Engineer: The target is an HTH HARE-type domain-containing protein from Mycoplasmatota: MKTMLDVAIEFLLEKSGGSQYMEFDTIFDEVEAQLKPKWEKEAAQKELDYSKIRQNKIGELYRLLTVDSRFERNNQGLWITREGFE

The starting binder is an antibody Fv: VH: EVQLVQSGAEVKKPGASVKVSCKASGYTSTIDIIHWVRQAPGQGLEWIGGIDLNTGFAKYRQKFQGRVTMTADTSTSTVYMELSSLRSEDTAVYYCARQVLDDDSDYLSILVDVWGQGTLVTVSS VL: DVQVTQSPSSLSASVGDRVTITCRSSQSLDEKYVYPMLSWYLHKPGKAPQLLIYEASNRLSGVPDRFSGSGSGTDFTLTISSLQPEDFATYYCMQDDNKSLTFGQGTKVEIK

Modelled complex:
Amino acid sequence: MKTMLDVAIEFLLEKSGGSQYMEFDTIFDEVEAQLKPKWEKEAAQKELDYSKIRQNKIGELYRLLTVDSRFERNNQGLWITREGFE
Amino acid sequence: EVQLVQSGAEVKKPGASVKVSCKASGYTSTIDIIHWVRQAPGQGLEWIGGIDLNTGFAKYRQKFQGRVTMTADTSTSTVYMELSSLRSEDTAVYYCARQVLDDDSDYLSILVDVWGQGTLVTVSS
Amino acid sequence: DVQVTQSPSSLSASVGDRVTITCRSSQSLDEKYVYPMLSWYLHKPGKAPQLLIYEASNRLSGVPDRFSGSGSGTDFTLTISSLQPEDFATYYCMQDDNKSLTFGQGTKVEIK
């Protein structure tokens, strides 16, 4: 199963070869779409509402993007891949 | 067990260069960045730059752009910081520090916890 | 560029005192999706800096519970509830904004 970062980097690279700036929410929606079954299992195992797991994943993904050198954020808060990464 | 071990103290003349090493153990994380921070006598902590061990990408504080180079040798798990055109104000203790994921909880955290012991670099005529 | 400013630059205190140190960022550190990436460090001469608090309020495992952090937006506080002899040191806040790390200028806590 792909990680959140695997999905995020692949998604950004597929969109116009990585040259399109994207909203974080758009990236997260794609990550959720691909990983939702895994997160639903996690919610069931922890006896938590899915919404709680989802809230945690939002924060985790945002933090991962802020420090991962494959991603950049512009002054408008939009995200893109740094040139030269796959 | 994560440790950072730095090379020994250096004495240099103005205009020379210095290359400080930082040997990292146990680095195999998705996020693994070595930062360099210095403290001159009587001054606070000052970030110099950092290098991502997974990608080799380095970022430098603007002040040091053009004088600093950070590299990694993955075969020895060692990173290097080279500072050129040394001046007396570059006299400082230089630290490396490791930024990694903390995955011991339900919420992933990214923190700079592990520091090297420091390397004194003295620049004098 | 984000600037972080600590207050006070130094203070004198006795063992058992409550100590409060503040850190102000030139830009809000709150974002819709993340906790503030602001940390507090303790630093003694001849030693490496020690992480105490990360993400404004999370105490690192092994750090005594007399240390606490609070705040959001631009204003952050480190509190030592009952100062101990080993707590006389210089304290730094540090902000990570995906571009750089920025340290405050430090607060020296001295024995009265």
């Amino acid at each position: 199963m792909k990680t959140m970062l695997d999905v995020a980097i692949e998604f950004l690279l597929e969109k116009s070869g990585g040259s399109q700036y994207m909203e974080f929410d758009t990236i997260f929606d794609e990550v959720e779409a691909q990983l939702k079954p895994k997160w639903e299992k996690e919610a069931a195992q922890k006896e938590l509402d899915y919404s709680k797991i989802r809230q945690n994943k939002i924060g985790e993904l945002y933090r991962l993007l802020t420090v991962d050198s494959r991603f950049e954020r512009n002054n408008q808060g939009l995200w893109i891949t740094r040139e030269g990464f796959e | 067990e994560v440790q950072l071990v730095q090379s020994g103290a250096e004495v240099k003349k103005p205009g020379a260069s210095v290359k400080v090493s930082c040997k990292a153990s146990g680095y195999t994380s998705t996020i693994d960045i070595i930062h360099w921070v210095r403290q001159a006598p009587g001054q606070g902590l000052e970030w110099i730059g950092g290098i991502d061990l997974n990608t080799g990408f380095a970022k430098y504080r603007q002040k040091f752009q053009g004088r600093v180079t950070m590299t990694a040798d993955t075969s020895t798990s060692t990173v290097y910081m080279e500072l050129s055109s040394l001046r007396s104000e570059d006299t400082a203790v230089y630290y490396c520090a490791r930024q990694v994921l903390d995955d011991d909880s339900d919420y992933l955290s990214i923190l700079v916890d592990v520091w090297g012991q420091g390397t004194l670099v003295t620049v004098s005529s | 560029d984000v600037q972080v400013t600590q207050s006070p630059s130094s203070l004198s205190a006795s063992v058992g005192d409550r100590v409060t140190i503040t850190c102000r960022s030139s830009q809000s550190l709150d974002e819709k999706y993340v906790y503030p990436m602001l940390s507090w460090y303790l630093h003694k001469p001849g030693k490496a800096p020690q992480l105490l608090i990360y993400e404004a309020s999370n105490r690192l495992s092994g750090v005594p519970d007399r240390f606490s952090g609070s705040g959001s937006g631009t204003d952050f506080t480190l509190t030592i509830s009952s100062l101990q002899p080993e707590d006389f040191a210089t304290y730094y806040c540090m902000q990570d904004d995906n571009k750089s790390l920025t340290f405050g200028q430090g607060t020296k806590v001295e024995i009265k």

Where do they meet?

Analyst: Mainly along the target helix bearing Tyr62, Arg63 and Val67, and the following loop and strand through Ser69 and Arg73. Numbering runs sequentially along each chain. All structures and outcomes here are computed predictions, not measurements.

Engineer: Can I order glycine in place of both heavy-chain Asp106 and Tyr107 without losing binding?

Analyst: Yes, predicted binding holds steady. Both originals only graze target Glu60, with the tyrosine also near Arg63, so there is probably little to lose. The parent sequence, meaning the best so far, stays unchanged.

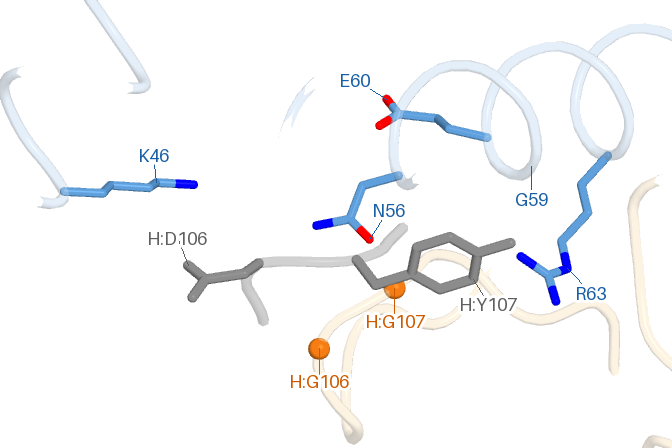
Glycine in place of heavy-chain Asp106 and Tyr107, with old side chains gray, new residues orange and target residues, including Glu60 and Arg63, blue. The close-ups each come from a single predicted structure, whose polar contacts are dashed; some don't hold up in repeat predictions, and the text doesn't count them.

Engineer: With valine in place of heavy-chain Thr55, arginine in place of light-chain Tyr33 and glycine in place of light-chain Asn98, would it lose grip?

Analyst: Yes, its predicted grip loosens greatly. The originals hydrogen-bond to target Ser69, Asp25 and the Thr66 backbone respectively, and the tyrosine lies against target Phe24, Ile58 and Tyr62. The variant cannot be placed reliably, and no single replacement can be blamed.

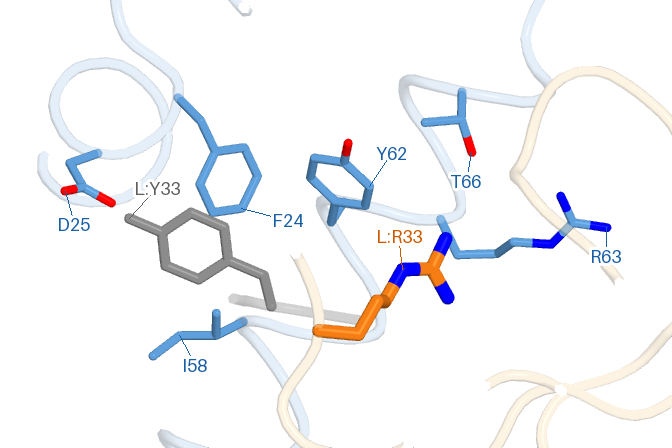
Arginine in place of light-chain Tyr33, with target Phe24, Asp25, Ile58 and Tyr62.

Engineer: Estimate whether asparagine in place of heavy-chain Tyr107, with tryptophan in place of light-chain Glu55, improves, impairs or maintains binding.

Analyst: The prediction is that it maintains binding. The asparagine gives up only marginal contacts. The glutamate's salt bridge to target Arg63 becomes tryptophan packing against that arginine, which may compensate. Neither is kept.

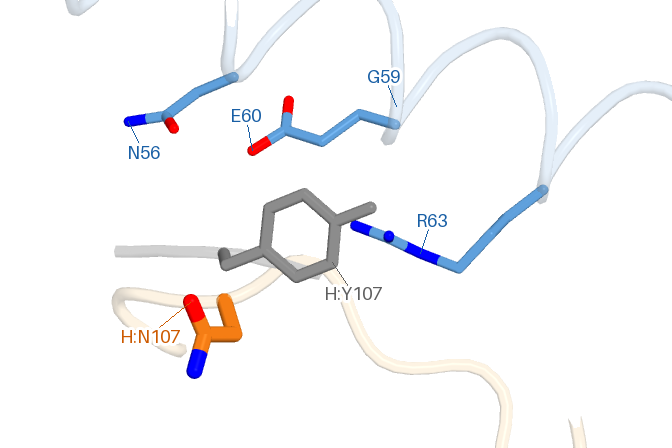
Asparagine in place of heavy-chain Tyr107, with target Glu60 and Arg63.

Engineer: Does asparagine in place of heavy-chain Asp52, with phenylalanine in place of both heavy-chain Tyr107 and light-chain Tyr33, sacrifice binding strength?

Analyst: Yes, predicted strength falls sharply, leaving no trustworthy pose. In the parent sequence, the aspartate hydrogen-bonds to target Ser69 and the light-chain tyrosine to target Asp25. Phenylalanine lacks the hydroxyl and asparagine lacks the charge, so either seemingly mild change could be responsible.

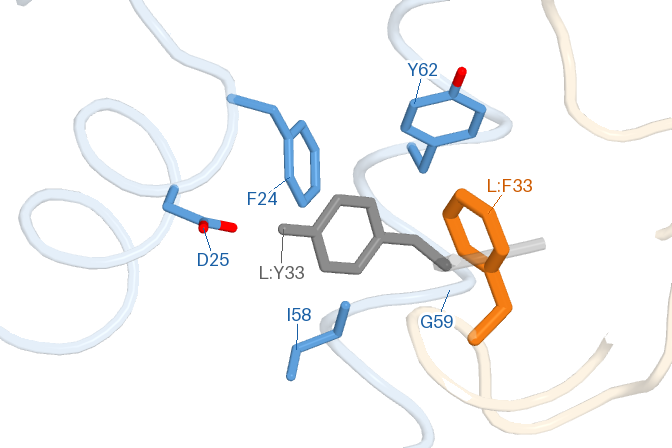
Phenylalanine in place of light-chain Tyr33, with target Phe24, Asp25 and Tyr62.

Engineer: Before I order valine in place of heavy-chain Leu101 and tryptophan in place of light-chain Glu31, do they hurt binding?

Analyst: No, the pair is modelled as essentially neutral, and is not kept. The shorter valine scarcely reaches target Leu64. Tryptophan loses the glutamate's hydrogen bond to target Tyr62 and salt bridge to Arg73, but still rests against Tyr62, perhaps making up the difference.

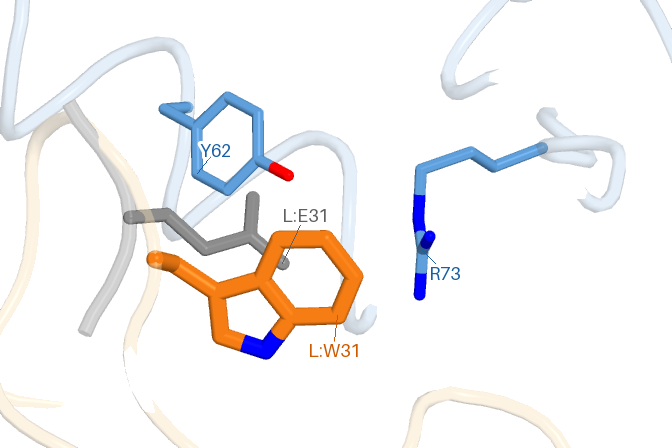
Tryptophan in place of light-chain Glu31, with target Tyr62 and Arg73.

Engineer: Take phenylalanine in place of heavy-chain Ile31, histidine in place of light-chain Glu31 and aspartate in place of light-chain Asn98. Does that bind less well than the parent sequence?

Analyst: No, it is predicted to bind far better, and becomes the parent sequence. Phenylalanine keeps contact with target Val67, and histidine keeps the hydrogen bond to Tyr62, though not the bridge to Arg73. Aspartate lies against target Arg73, whereas asparagine bonded to Thr66.

Nearby, light-chain Asp97 now pairs with target Arg73, and light-chain Lys99 bonds to the target backbone at Leu65 and Thr66. These gains may outweigh lost contacts with target Leu64 and Arg63, but the step isolates no single cause.

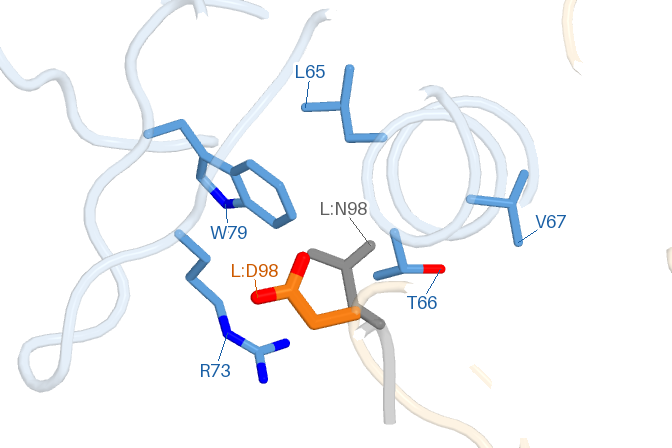
Aspartate in place of light-chain Asn98, with target Leu65, Thr66 and Arg73.

Engineer: Can I order glycine in place of heavy-chain Tyr107 and proline in place of heavy-chain Leu108 without losing binding?

Analyst: No, binding is expected to drop. In this parent sequence the tyrosine leans on target Glu60, a contact glycine loses. Proline still touches target Glu60 but leaves Leu64, and the backbone hydrogen bond shifts from Glu60 to Arg63. Reduced packing or altered loop shape could explain it.

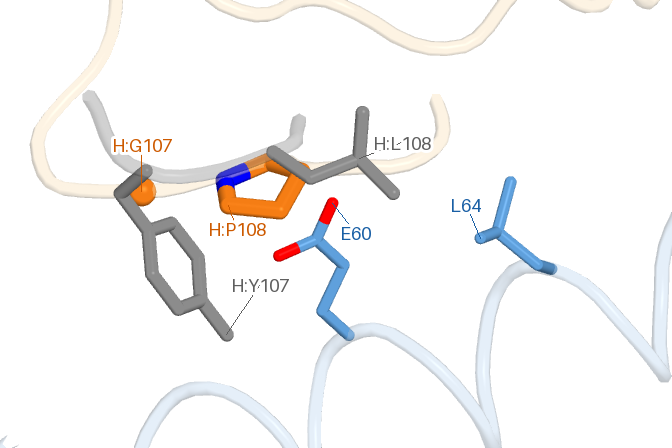
Glycine and proline in place of heavy-chain Tyr107 and Leu108, with target Glu60 and Leu64.

Engineer: With proline in place of light-chain Tyr33 and glutamate in place of light-chain Asp98, would it lose grip?

Analyst: Yes, its modelled grip loosens severely, and no dependable pose emerges. Proline cannot reproduce the tyrosine's broad packing or its bond to target Asp25. That seems the likelier cause, although lengthening the aspartate beside target Arg73 may contribute.

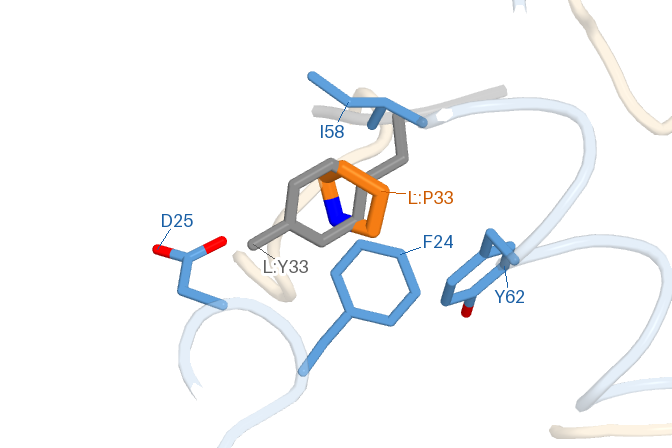
Proline in place of light-chain Tyr33, with target Phe24, Asp25, Ile58 and Tyr62.

Engineer: Estimate the effect of asparagine in place of light-chain Asp98 and serine in place of light-chain Lys99.

Analyst: They are predicted to impair binding. Asparagine only brushes target Arg73. The lysine bonds to the target backbone at Leu65, Thr66, Asp68 and Phe71, while serine reaches only Thr66, probably because it is too short.

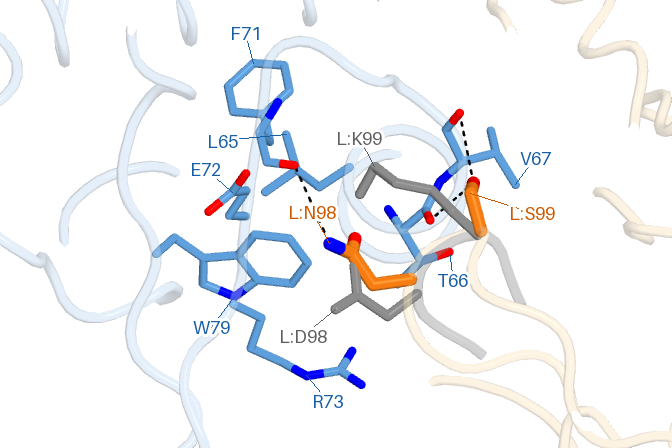
Asparagine and serine in place of light-chain Asp98 and Lys99, with target Leu65, Thr66, Phe71 and Arg73.

Engineer: Does serine in place of heavy-chain Tyr107, with valine in place of light-chain Asp97, sacrifice strength?

Analyst: Yes, computed strength declines. Serine trades packing against target Glu60 for a hydrogen bond to Arg63, and valine cannot keep the salt bridge to target Arg73. Light-chain Asp98 takes over that bridge and light-chain Glu55 regains its own, so the contacts do not fully explain the loss.

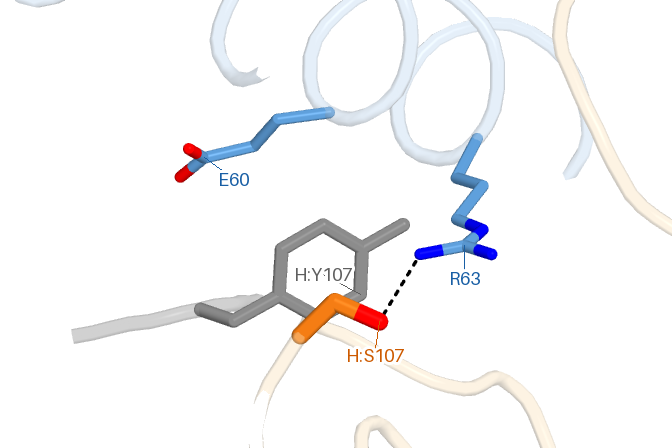
Serine in place of heavy-chain Tyr107, with target Glu60 and Arg63.

Engineer: Before glycine in place of light-chain Lys99 goes on the order sheet, does it hurt binding?

Analyst: Yes, predicted binding suffers greatly from this replacement alone. Glycine makes no lasting contact where lysine makes a web of bonds to the target backbone. Lysine's long chain and positive tip probably suit the carbonyl oxygens exposed where the helix ends.

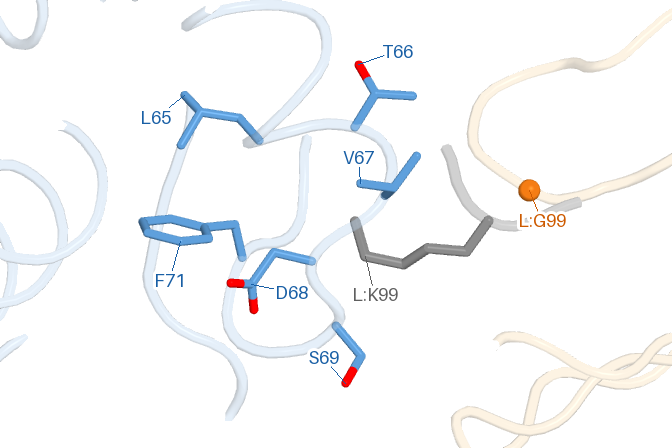
Glycine in place of light-chain Lys99, with target Leu65, Thr66, Asp68 and Phe71.

Engineer: With leucine in place of heavy-chain Ile33 and tryptophan in place of light-chain Val34, does it bind less well than the parent sequence?

Analyst: No, about as well in the predictions, so the parent sequence stands. Leucine covers target Val67 as isoleucine does. Tryptophan keeps the valine's contacts with target Gly59 and Arg63 but loses Tyr62. Both positions seem to tolerate another hydrophobic shape.

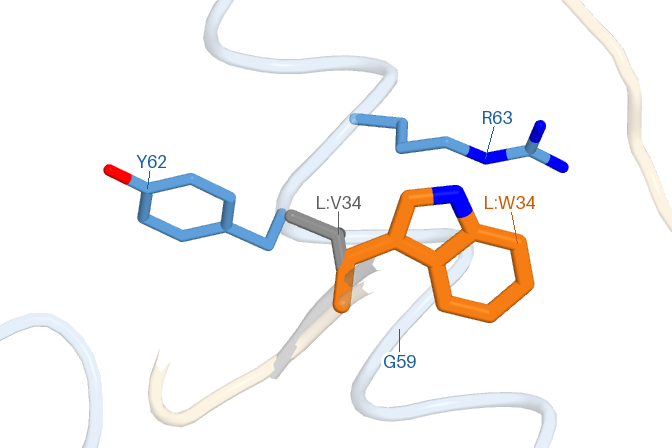
Tryptophan in place of light-chain Val34, with target Gly59, Tyr62 and Arg63.

Engineer: Can I order aspartate in place of heavy-chain Ile33 and asparagine in place of light-chain Lys99 without worry?

Analyst: No, predicted binding drops. Aspartate hardly meets target Val67, a nonpolar partner better suited to isoleucine, and asparagine loses the lysine's hydrogen bonds to the target backbone. Both could contribute.

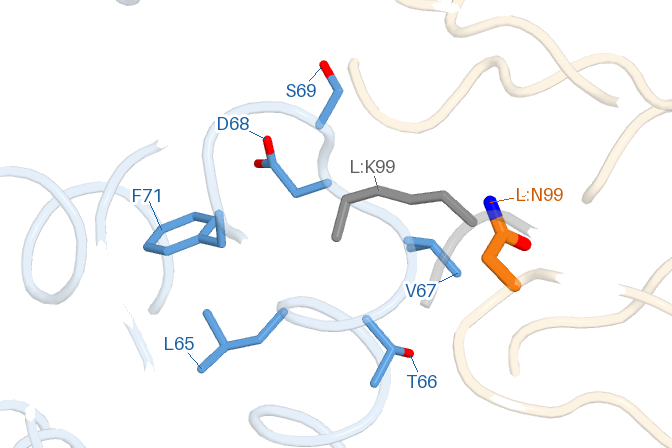
Asparagine in place of light-chain Lys99, with target Thr66, Val67 and Asp68.

Engineer: Would glutamate in place of heavy-chain Phe57 loosen the grip?

Analyst: Yes, the computed grip weakens. The ring rests against target Ser69 and Arg82, whereas glutamate holds neither. Heavy-chain Asp52 and Thr55 also lose their bonds to target Ser69, suggesting that the ring steadies this whole patch.

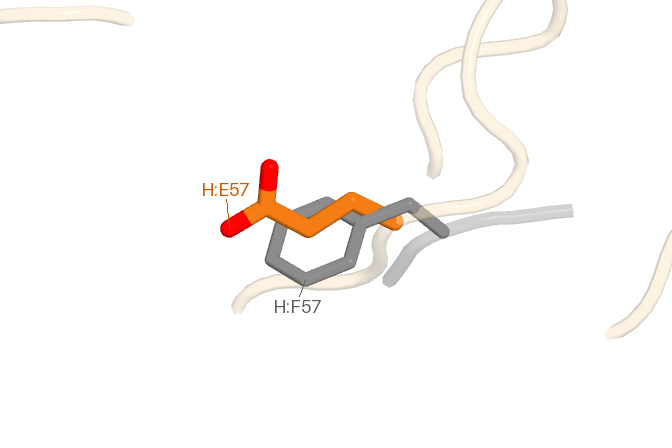
Glutamate in place of heavy-chain Phe57, with the old binder laid onto the new pose and no target residue close enough to draw.

Engineer: Estimate what isoleucine in place of heavy-chain Phe31, with tyrosine in place of heavy-chain Phe57, does to binding.

Analyst: It is expected to improve, and both enter the parent sequence. The restored isoleucine touches target Leu64 and Asp68 as well as Val67, while tyrosine preserves the ring contacts with Ser69 and Arg82. Better fit may offset heavy-chain Asp52 now sitting near the like charge of target Asp68. Neither replacement can be credited alone.

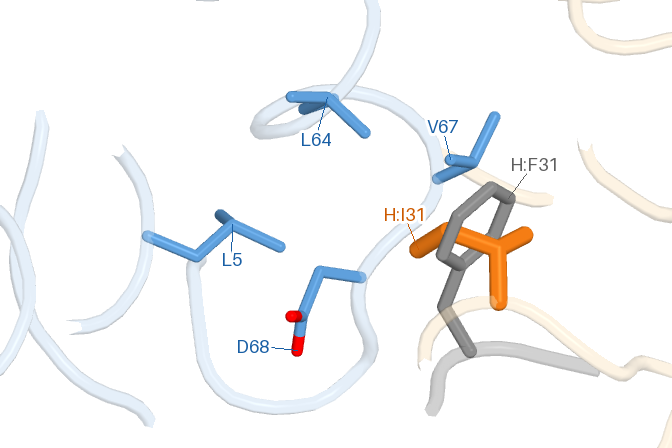
Isoleucine in place of heavy-chain Phe31, with target Leu64, Val67 and Asp68.

Engineer: Does glutamine in place of heavy-chain Thr55, with tyrosine in place of heavy-chain Asp103, sacrifice strength?

Analyst: No, predicted strength improves, and both carry forward. Glutamine exchanges the threonine's bond to target Ser69 for packing against Arg70, while heavy-chain Asp52 gains a bond to the target backbone at Ser69. The tyrosine only skims target Glu60, where aspartate had no stable contact. The loop contacts may matter more, but this step cannot separate them.

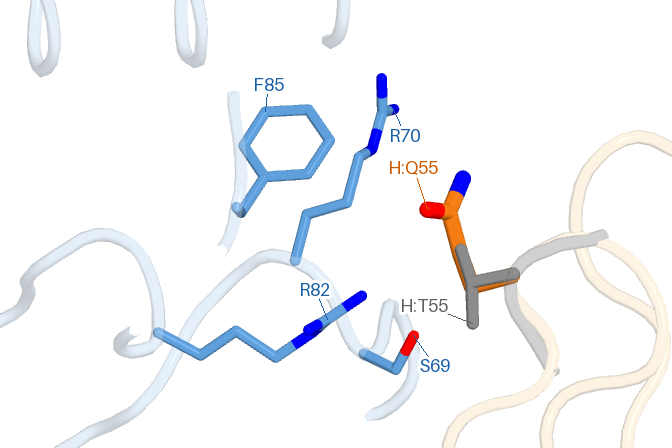
Glutamine in place of heavy-chain Thr55, with target Ser69, Arg70 and Arg82.

Engineer: Before I order proline in place of light-chain Tyr35, does it hurt binding?

Analyst: No, it is predicted to help, and joins the parent sequence. The tyrosine has no persistent contact and proline just grazes target Arg63, so the benefit is probably indirect, perhaps through loop shape. Target Arg63 exchanges light-chain Met37 and Asp96 for heavy-chain Tyr107 and light-chain Glu55 as partners. Light-chain Asp97 gains a backbone bond to target Arg73, while light-chain Lys99 loses one to target Thr66.

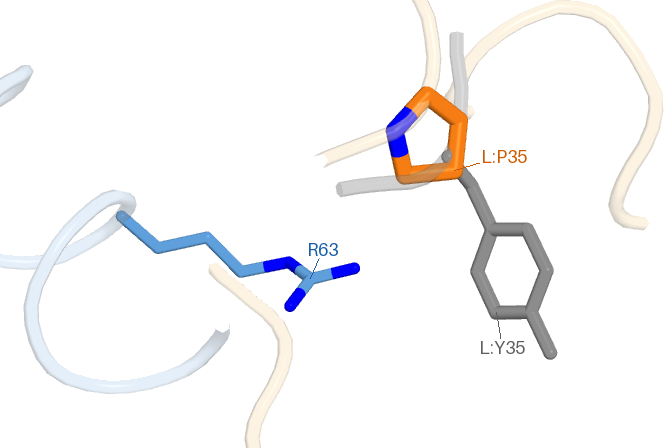
Proline in place of light-chain Tyr35, with target Arg63.

Engineer: With glutamate in place of both heavy-chain Tyr57 and light-chain Met37, does it bind less well than the parent sequence?

Analyst: Yes, far less well by prediction. The heavy-chain glutamate forms a salt bridge with target Arg82 but gives up the ring's packing. The light-chain glutamate, like the methionine, hardly reaches target Arg63. Light-chain Asp97 and Lys99 also lose hydrogen bonds, and gains elsewhere apparently fail to compensate. Neither is kept.

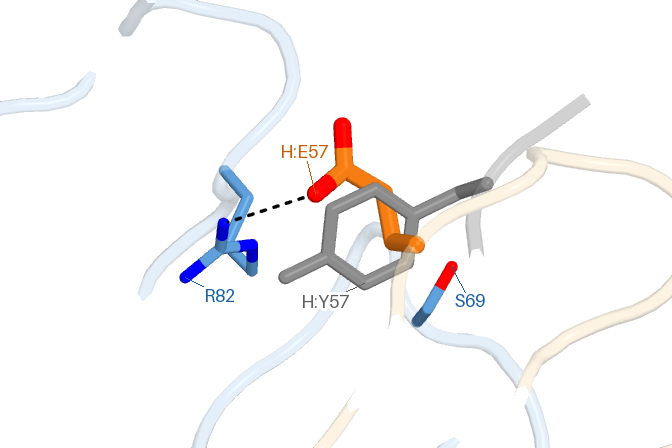
Glutamate in place of heavy-chain Tyr57, with target Ser69 and Arg82.

Engineer: Which design is best overall?

Analyst: The one carrying heavy-chain Gln55, Tyr57 and Tyr103 with light-chain His31, Pro35 and Asp98. It has a confidently modelled interface and is predicted to bind far better than the start: VH: EVQLVQSGAEVKKPGASVKVSCKASGYTSTIDIIHWVRQAPGQGLEWIGGIDLNQGYAKYRQKFQGRVTMTADTSTSTVYMELSSLRSEDTAVYYCARQVLDYDSDYLSILVDVWGQGTLVTVSS VL: DVQVTQSPSSLSASVGDRVTITCRSSQSLDHKYVPPMLSWYLHKPGKAPQLLIYEASNRLSGVPDRFSGSGSGTDFTLTISSLQPEDFATYYCMQDDDKSLTFGQGTKVEIK

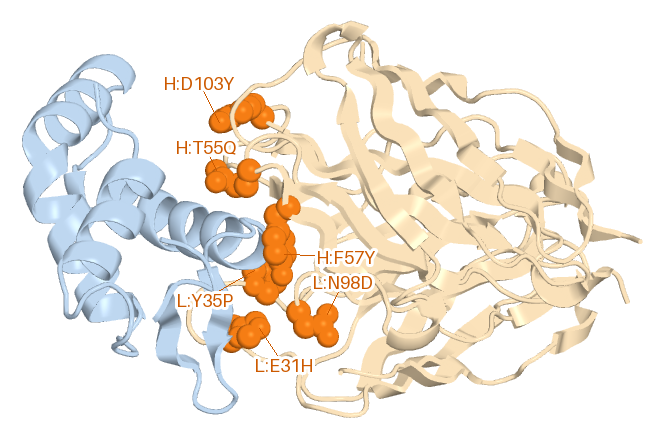
The final complex, with the target pale blue, the binder pale orange and side chains that differ from the start as orange spheres.

Engineer: What does this target want from a binder?

Analyst: The predictions favor a long, positive side chain at light-chain Lys99, bonding to the target backbone at the helix end, and an aromatic ring at heavy-chain position 57, against target Ser69 and Arg82. Single replacements support both, as well as light-chain Pro35. Light-chain Tyr33 also appears central, offering a ring to target Phe24, Ile58 and Tyr62 and a hydrogen bond to Asp25, though it is never changed alone.

Around these, the favored design covers target Leu64 and Val67 with hydrophobic heavy-chain Ile31, Ile33, Leu108 and Ile110, and meets target Arg63 and Arg73 with acidic light-chain Glu55 and Asp97. The predictions argue against shortening light-chain Lys99, replacing light-chain Tyr33, or trading the heavy-chain ring at position 57 for glutamate, even with a target arginine nearby.